The target was a protein-tyrosine-phosphatase from Cytophagales, a member of an enzyme family that removes phosphate from tyrosine residues.

Target sequence: MSMVKVLFVCLGNICRSPMAEAIFNRQLKERGLSDQIASDSAGTSRYHIGADPDPRTIDCSITNNTPIDHKARQVRIEDFHEFDYVLAMDQNNYRDIASVFKKEHPHFHLMREFDERRDSLDVPDPYFGGMDGFQQVYDMLWRASDKLIDSIARENNL

The site consisted mostly of loops. One target loop supplied L11, G12 and I14, another R46, Y47 and H48, and a third D125, Y127 and F128. Nearby, D54 led into a helix bearing P55 and R56.

The starting design was a 92-residue helical minibinder: MTAEELGKRYKEIKERVNFTKEEFALFYFAFAVDLQAYAAMEKGRVTEKLIKMAEKLIRELEEAGYPVLDEFLEEAKELLRELRRRYEEQNQ

On binder helix 2, Y28 lay against target L11, H48, D125, Y127 and F128, with a hydrogen bond to D125 and a backbone hydrogen bond to Y127. Binder Y10, K11, K14, F24, F27 and F31 surrounded target F128, while binder A25, L26, F29, K56 and E60 gathered around target Y47.

Each mutant was made from the running best, initially the starting design, and compared with it. All structures and effects on binding came from a prediction model, so they are plausible estimates rather than measurements.

## Mutant 1: K11F/Y28W

K11F/Y28W greatly reduced predicted binding. Binder K11 had touched target F128, and binder Y28 had bridged three target loops. The mutant could not be placed reliably on the target, so neither its new contacts nor the mutation responsible could be identified.

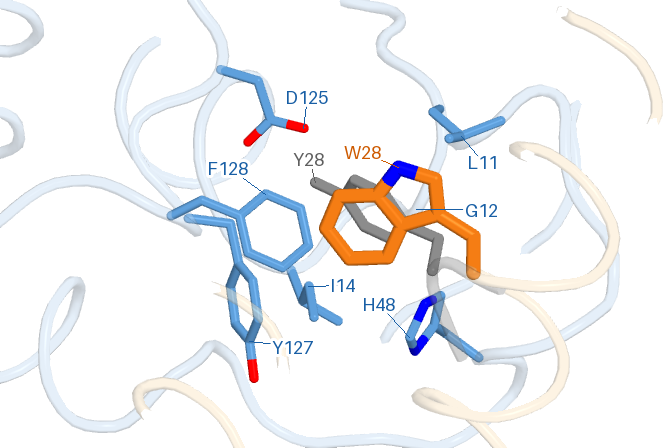
Y28W, with the old side chain in gray, the new one in orange, and target residues including H48, D125 and F128 in blue. Only one of the repeated predictions is pictured each time, with dashes for its possible hydrogen bonds; some don't hold up in repeat predictions, and the text doesn't count them.

## Mutant 2: Y28W/A32V/A39M

Y28W/A32V/A39M ranked far below the starting design. Binder A32 had made a backbone hydrogen bond to target Y127, whereas binder A39 had no consistent partner. All three mutations added bulk to helix 2, but without a dependable model of the complex, crowding remained only a possibility.

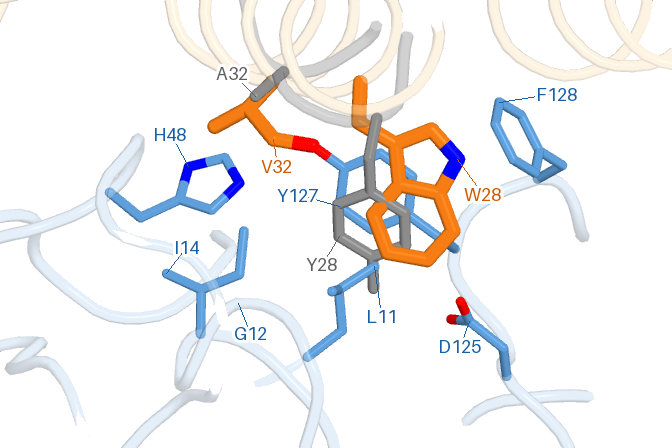
Y28W and A32V among target residues including I14, H48, D125 and Y127.

## Mutant 3: Y10N/A32M/E60S

The predicted effect of Y10N/A32M/E60S was strongly negative, and no clear binding mode emerged. The binder gave up an aromatic ring beside target F128 and the carboxylate that paired with target R46, while acquiring a long side chain near target Y127. Any of these changes could have contributed.

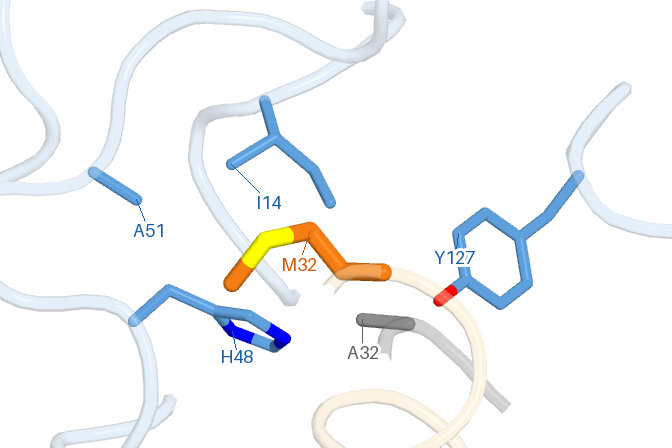
A32M beside target I14, H48, A51 and Y127.

## Mutant 4: L26M/Y28V

L26M/Y28V was computed to be highly unfavorable. Binder L26 had rested on target Y47, and binder Y28 had hydrogen bonded to target D125. Valine is short, lacks a hydroxyl and favors helices only weakly, but the mutant's uncertain placement left these explanations untested.

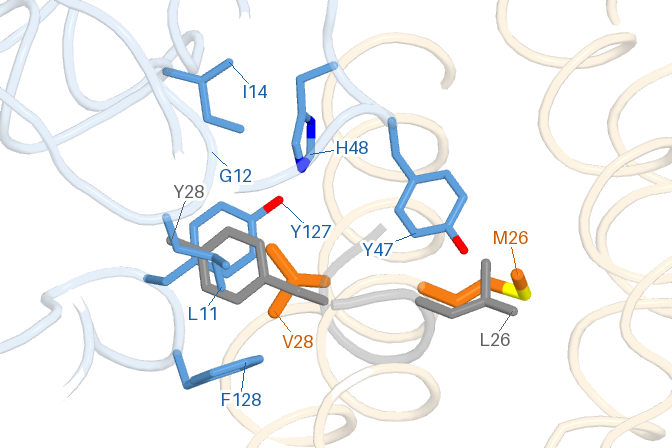
Y28V and L26M with target residues including L11, Y47, H48 and F128.

## Mutant 5: K11F/Y28W/A39M

K11F/Y28W/A39M was predicted to destabilize the complex severely. As in mutant 1, two binder residues touching target F128 were replaced and no trustworthy arrangement resulted. The additional methionine did not rescue that pair.

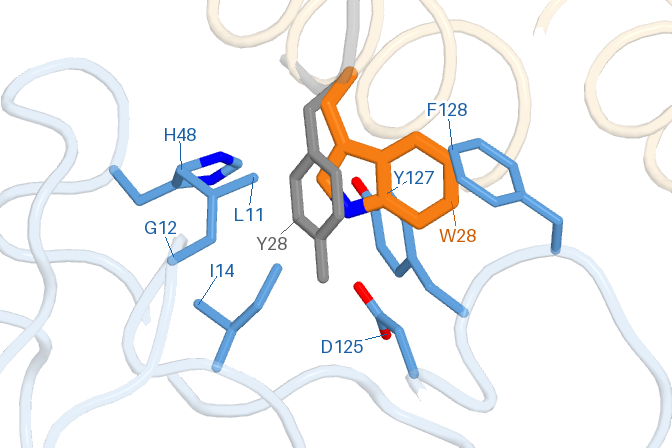
Y28W, with the mutant laid onto the earlier design's pose, near target L11, H48, D125 and F128.

## Mutant 6: Y28W/A39M

Predicted binding also fell sharply with Y28W/A39M, whose contacts could not be assigned. Binder K11 and A32 were intact this time, so suspicion fell on Y28W. Its larger indole ring may not have fitted the surroundings that accommodated tyrosine.

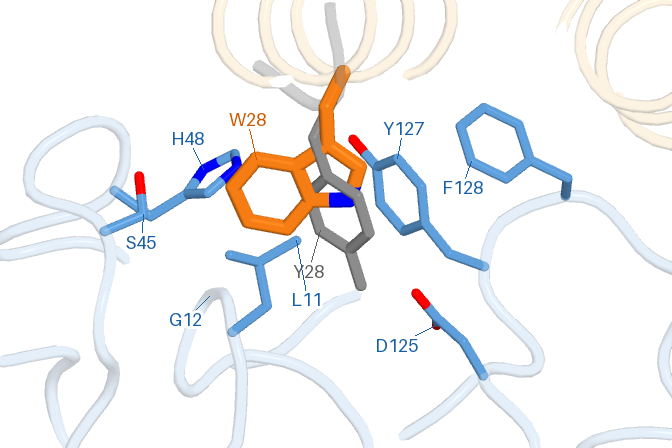
Y28W with target residues including L11, S45, H48 and D125.

## Mutant 7: Y28M/L35T

Y28M/L35T left predicted binding essentially unchanged and was not carried forward. Binder M28 touched only target L11 and F128 and made neither of the tyrosine's hydrogen bonds, while T35, like L35, only grazed the target. Binder A32 gained contact with target Y127, but binder Y10, F24 and F27 lost theirs with target F128. The contacts did not explain why so many losses cost so little, although flexible methionine may have adapted to the available space.

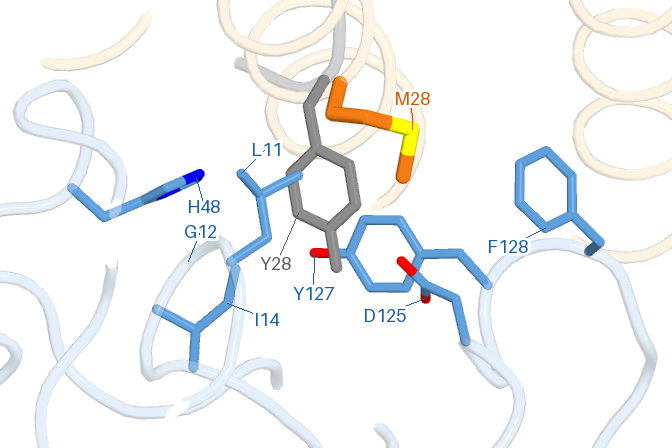
Y28M among target residues including L11, D125, Y127 and F128.

## Mutant 8: E22D/Y28W/A32V

E22D/Y28W/A32V ranked much lower than the running best. Binder W28 kept the hydrogen bond to target D125 and additionally reached G12 and I14, while binder V32 met target I14, H48 and Y127. Binder position 22 had no steady partner before or after. However, binder F24 and F27 both lost contact with target F128, suggesting that the added bulk was accommodated at the expense of neighboring packing.

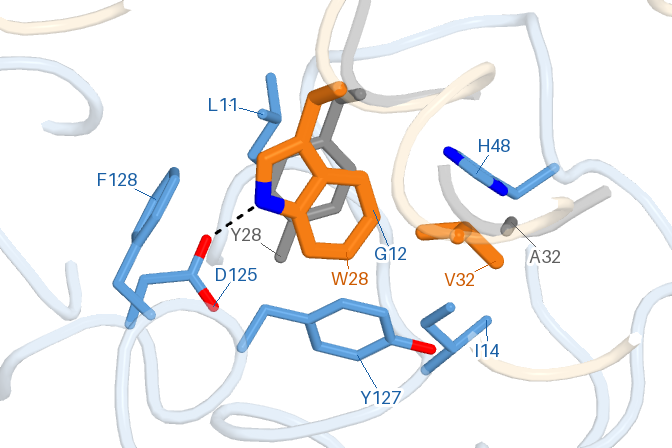
Y28W and A32V with target residues including G12, I14, D125 and F128.

## Mutant 9: Y28I

Y28I alone had a large negative predicted effect. The extensive contacts of binder Y28 gave way to a poorly defined complex. Loss of hydrogen bonding seemed an insufficient reason, since methionine had been tolerated in mutant 7. Isoleucine, like valine, branches close to the backbone, a shape that probably suited this position badly.

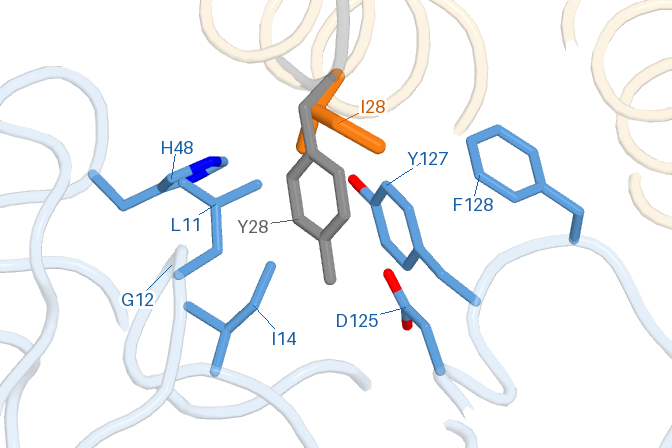
Y28I near target residues including L11, H48, D125 and Y127.

## Mutant 10: A39M

A39M improved predicted binding, and this mutant became the running best. Where alanine had made no lasting contact, binder M39 reached target P55, and binder L35 now settled against target R56. The longer nonpolar side chain plausibly extended the interface by covering the proline ring. This result also pointed to Y28W as the harmful change in mutant 6.

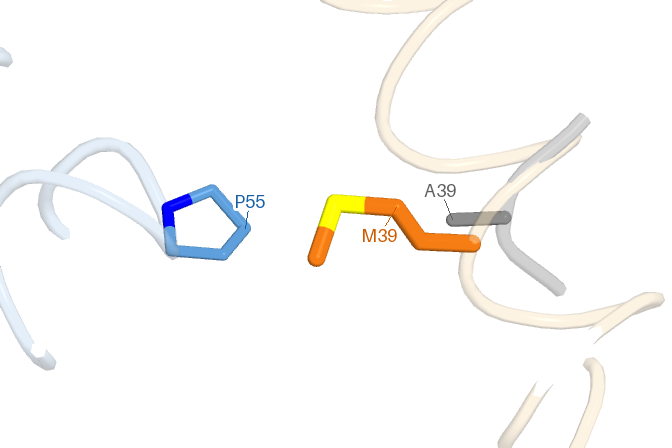
A39M beside target P55.

## Mutant 11: Y28W/F31Y/E60M

Y28W/F31Y/E60M was computed to be very unfavorable relative to the A39M design, and its position on the target was unresolved. Binder F31 had contacted target R56, Y127 and F128, and binder E60 had formed a salt bridge with target R46. Enlarging two neighboring aromatic residues and removing that charge were both possible liabilities.

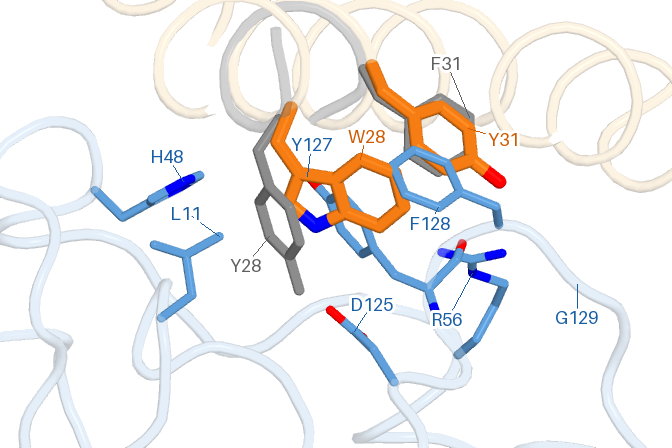
Y28W and F31Y, with the mutant laid onto the earlier design's pose, near target R56, D125, Y127 and F128.

## Mutant 12: L35F/K49F/E60R

L35F/K49F/E60R greatly reduced predicted binding. Binder F35 added contact with target P55, but binder F49 traded the lysine's salt bridge with target D52 for contact with G50 and A51. Binder R60 still touched target Y47, yet placed a positive charge beside target R46. Two lost salt bridges and a new repulsion probably outweighed the added packing and any relief from removing a lysine near target K71.

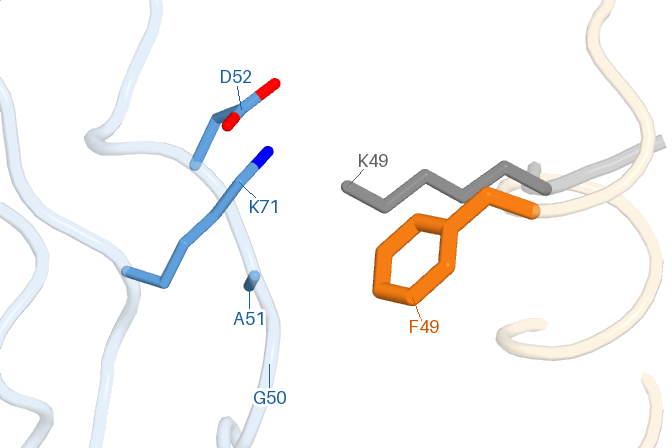
K49F with target G50, A51, D52 and K71.

## Mutant 13: A3S/A32V/L35I

A3S/A32V/L35I was predicted to stabilize the complex, and all three mutations joined A39M in the running best. Binder V32 nestled against target I14, H48 and Y127, and I35 touched target Y127 where leucine had touched R56. Binder Q36 gained a hydrogen bond to target Y127, and binder M39 reached target R56. In exchange, binder positions 28 and 32 lost their backbone hydrogen bonds to target Y127, and binder Y10 left target F128.

Because binder S3 had no regular target contact, fuller nonpolar packing around target Y127 was the likeliest explanation, although the individual contributions were not separated.

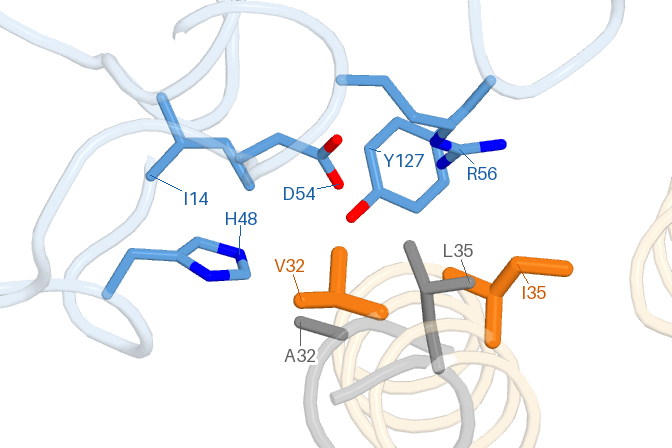
A32V and L35I with target I14, H48, D54, R56 and Y127.

## Mutant 14: Y28W

Introduced alone, Y28W ranked far below the new running best. The tyrosine had spanned three target loops and hydrogen bonded to target D125, whereas the mutant yielded no credible docking arrangement. Tryptophan was therefore sufficient to cause a large predicted loss in this background.

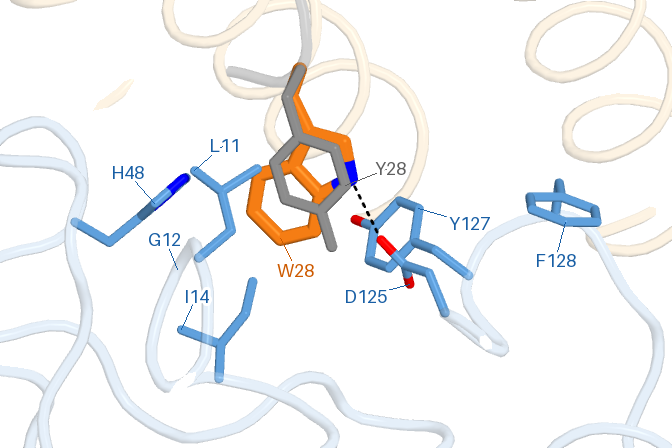
Y28W among target residues including L11, I14, D125 and Y127.

## Mutant 15: L26V

L26V made no appreciable difference to predicted binding, so leucine was retained. Both side chains touched target Y47, suggesting that a smaller nonpolar residue could serve equally well here.

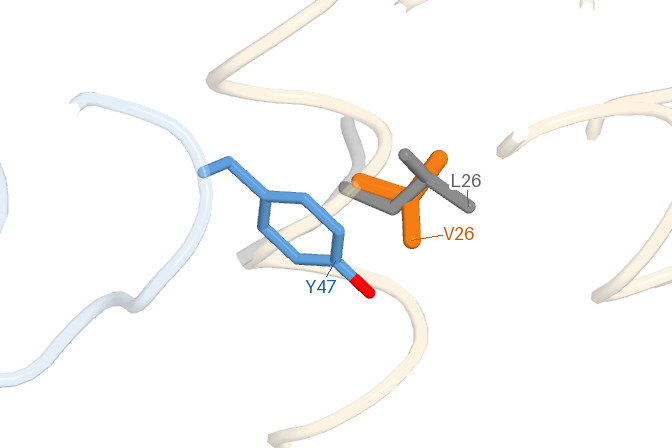
L26V beside target Y47.

## Mutant 16: M39E

M39E ranked about level with the running best and was not adopted. Binder E39 replaced the methionine's packing against target P55 and R56 with a salt bridge to R56, while binder Q36 lost its hydrogen bond to target Y127. The charge pair apparently offset what was lost.

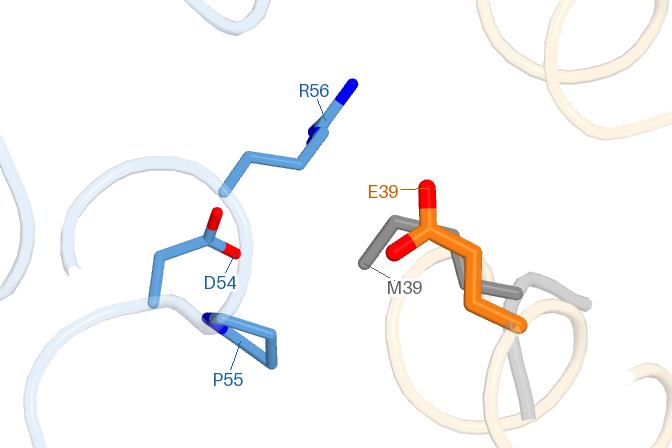
M39E with target D54, P55 and R56.

## Mutant 17: F31R

The predicted effect of F31R was strongly negative. Binder R31 kept the phenylalanine's contacts with target Y127 and F128 and even added a hydrogen bond to the Y127 backbone, so the contacts alone did not explain the result. One possibility was the cost of partly burying a charge without an acidic partner.

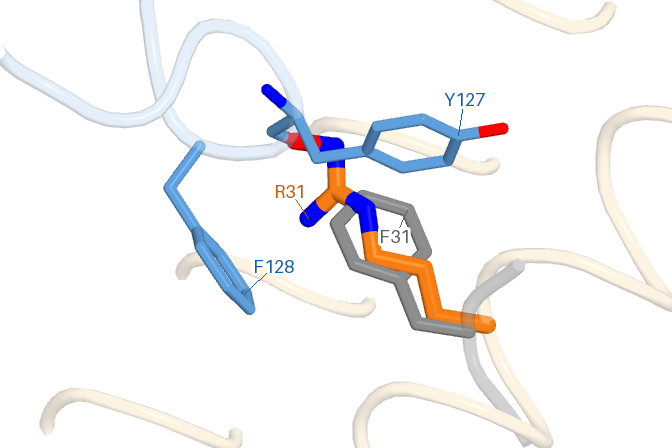
F31R beside target Y127 and F128.

## Mutant 18: Y28W/F31A

Y28W/F31A improved predicted binding and became the running best. Binder W28 retained the tyrosine's contacts, including the hydrogen bond to target D125, and added target G12 and I14. Binder A31 touched target F128 but no longer Y127. Binder Y10 regained target F128 as binder F24 lost it, and binder Q36 gave up its hydrogen bond to target Y127.

This design differed from mutant 14 only by F31A, so that mutation made the tryptophan acceptable. Binder positions 28 and 31 lay about one helical turn apart, and every earlier W28 mutant had carried an aromatic ring at 31. Removing that ring probably gave the indole, or the adjoining target loop, room to settle. F31A was not tested with Y28.

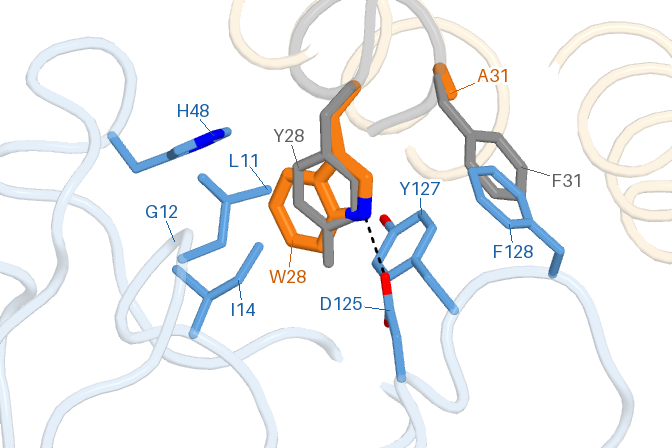
Y28W and F31A with target residues including G12, I14, D125, Y127 and F128.

## The resulting design

Mutant 18 was the best overall, carrying A3S/Y28W/F31A/A32V/L35I/A39M. It ranked far above the starting design, and its interface was predicted with confidence.

Final sequence: MTSEELGKRYKEIKERVNFTKEEFALFWFAAVVDIQAYMAMEKGRVTEKLIKMAEKLIRELEEAGYPVLDEFLEEAKELLRELRRRYEEQNQ

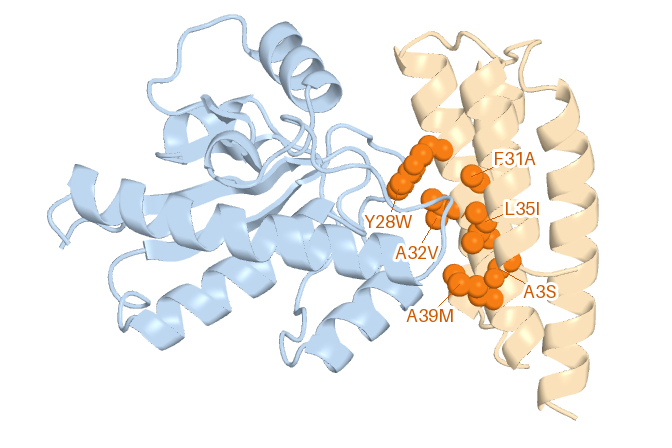
The whole final complex, with the target in pale blue, the binder in pale orange, and side chains that differ from the start as orange spheres.

The predictions favored an interface carried by binder helix 2. At its center was tryptophan at 28, spanning three target loops and hydrogen bonding to target D125, together with alanine at 31. Modest nonpolar residues, V32 and I35, covered target Y127. Binder position 39 was served by either methionine against target P55 and R56 or glutamate paired with R56.

Around this core, binder Y10, K11 and K14 enclosed target F128, and binder A25, L26, F29 and K56 held target Y47, with valine also tolerated at 26. Binder K21, K49 and E60 formed modelled salt bridges with target D96, D52 and R46, respectively, although none was tested in isolation.

The predictions disfavored beta-branched residues at binder position 28, tryptophan there while 31 remained aromatic, arginine at 31, and combinations that removed or reversed the negative charge at 60. Above all, they favored choosing neighboring side chains together, since the large central ring helped only when its neighbor was small.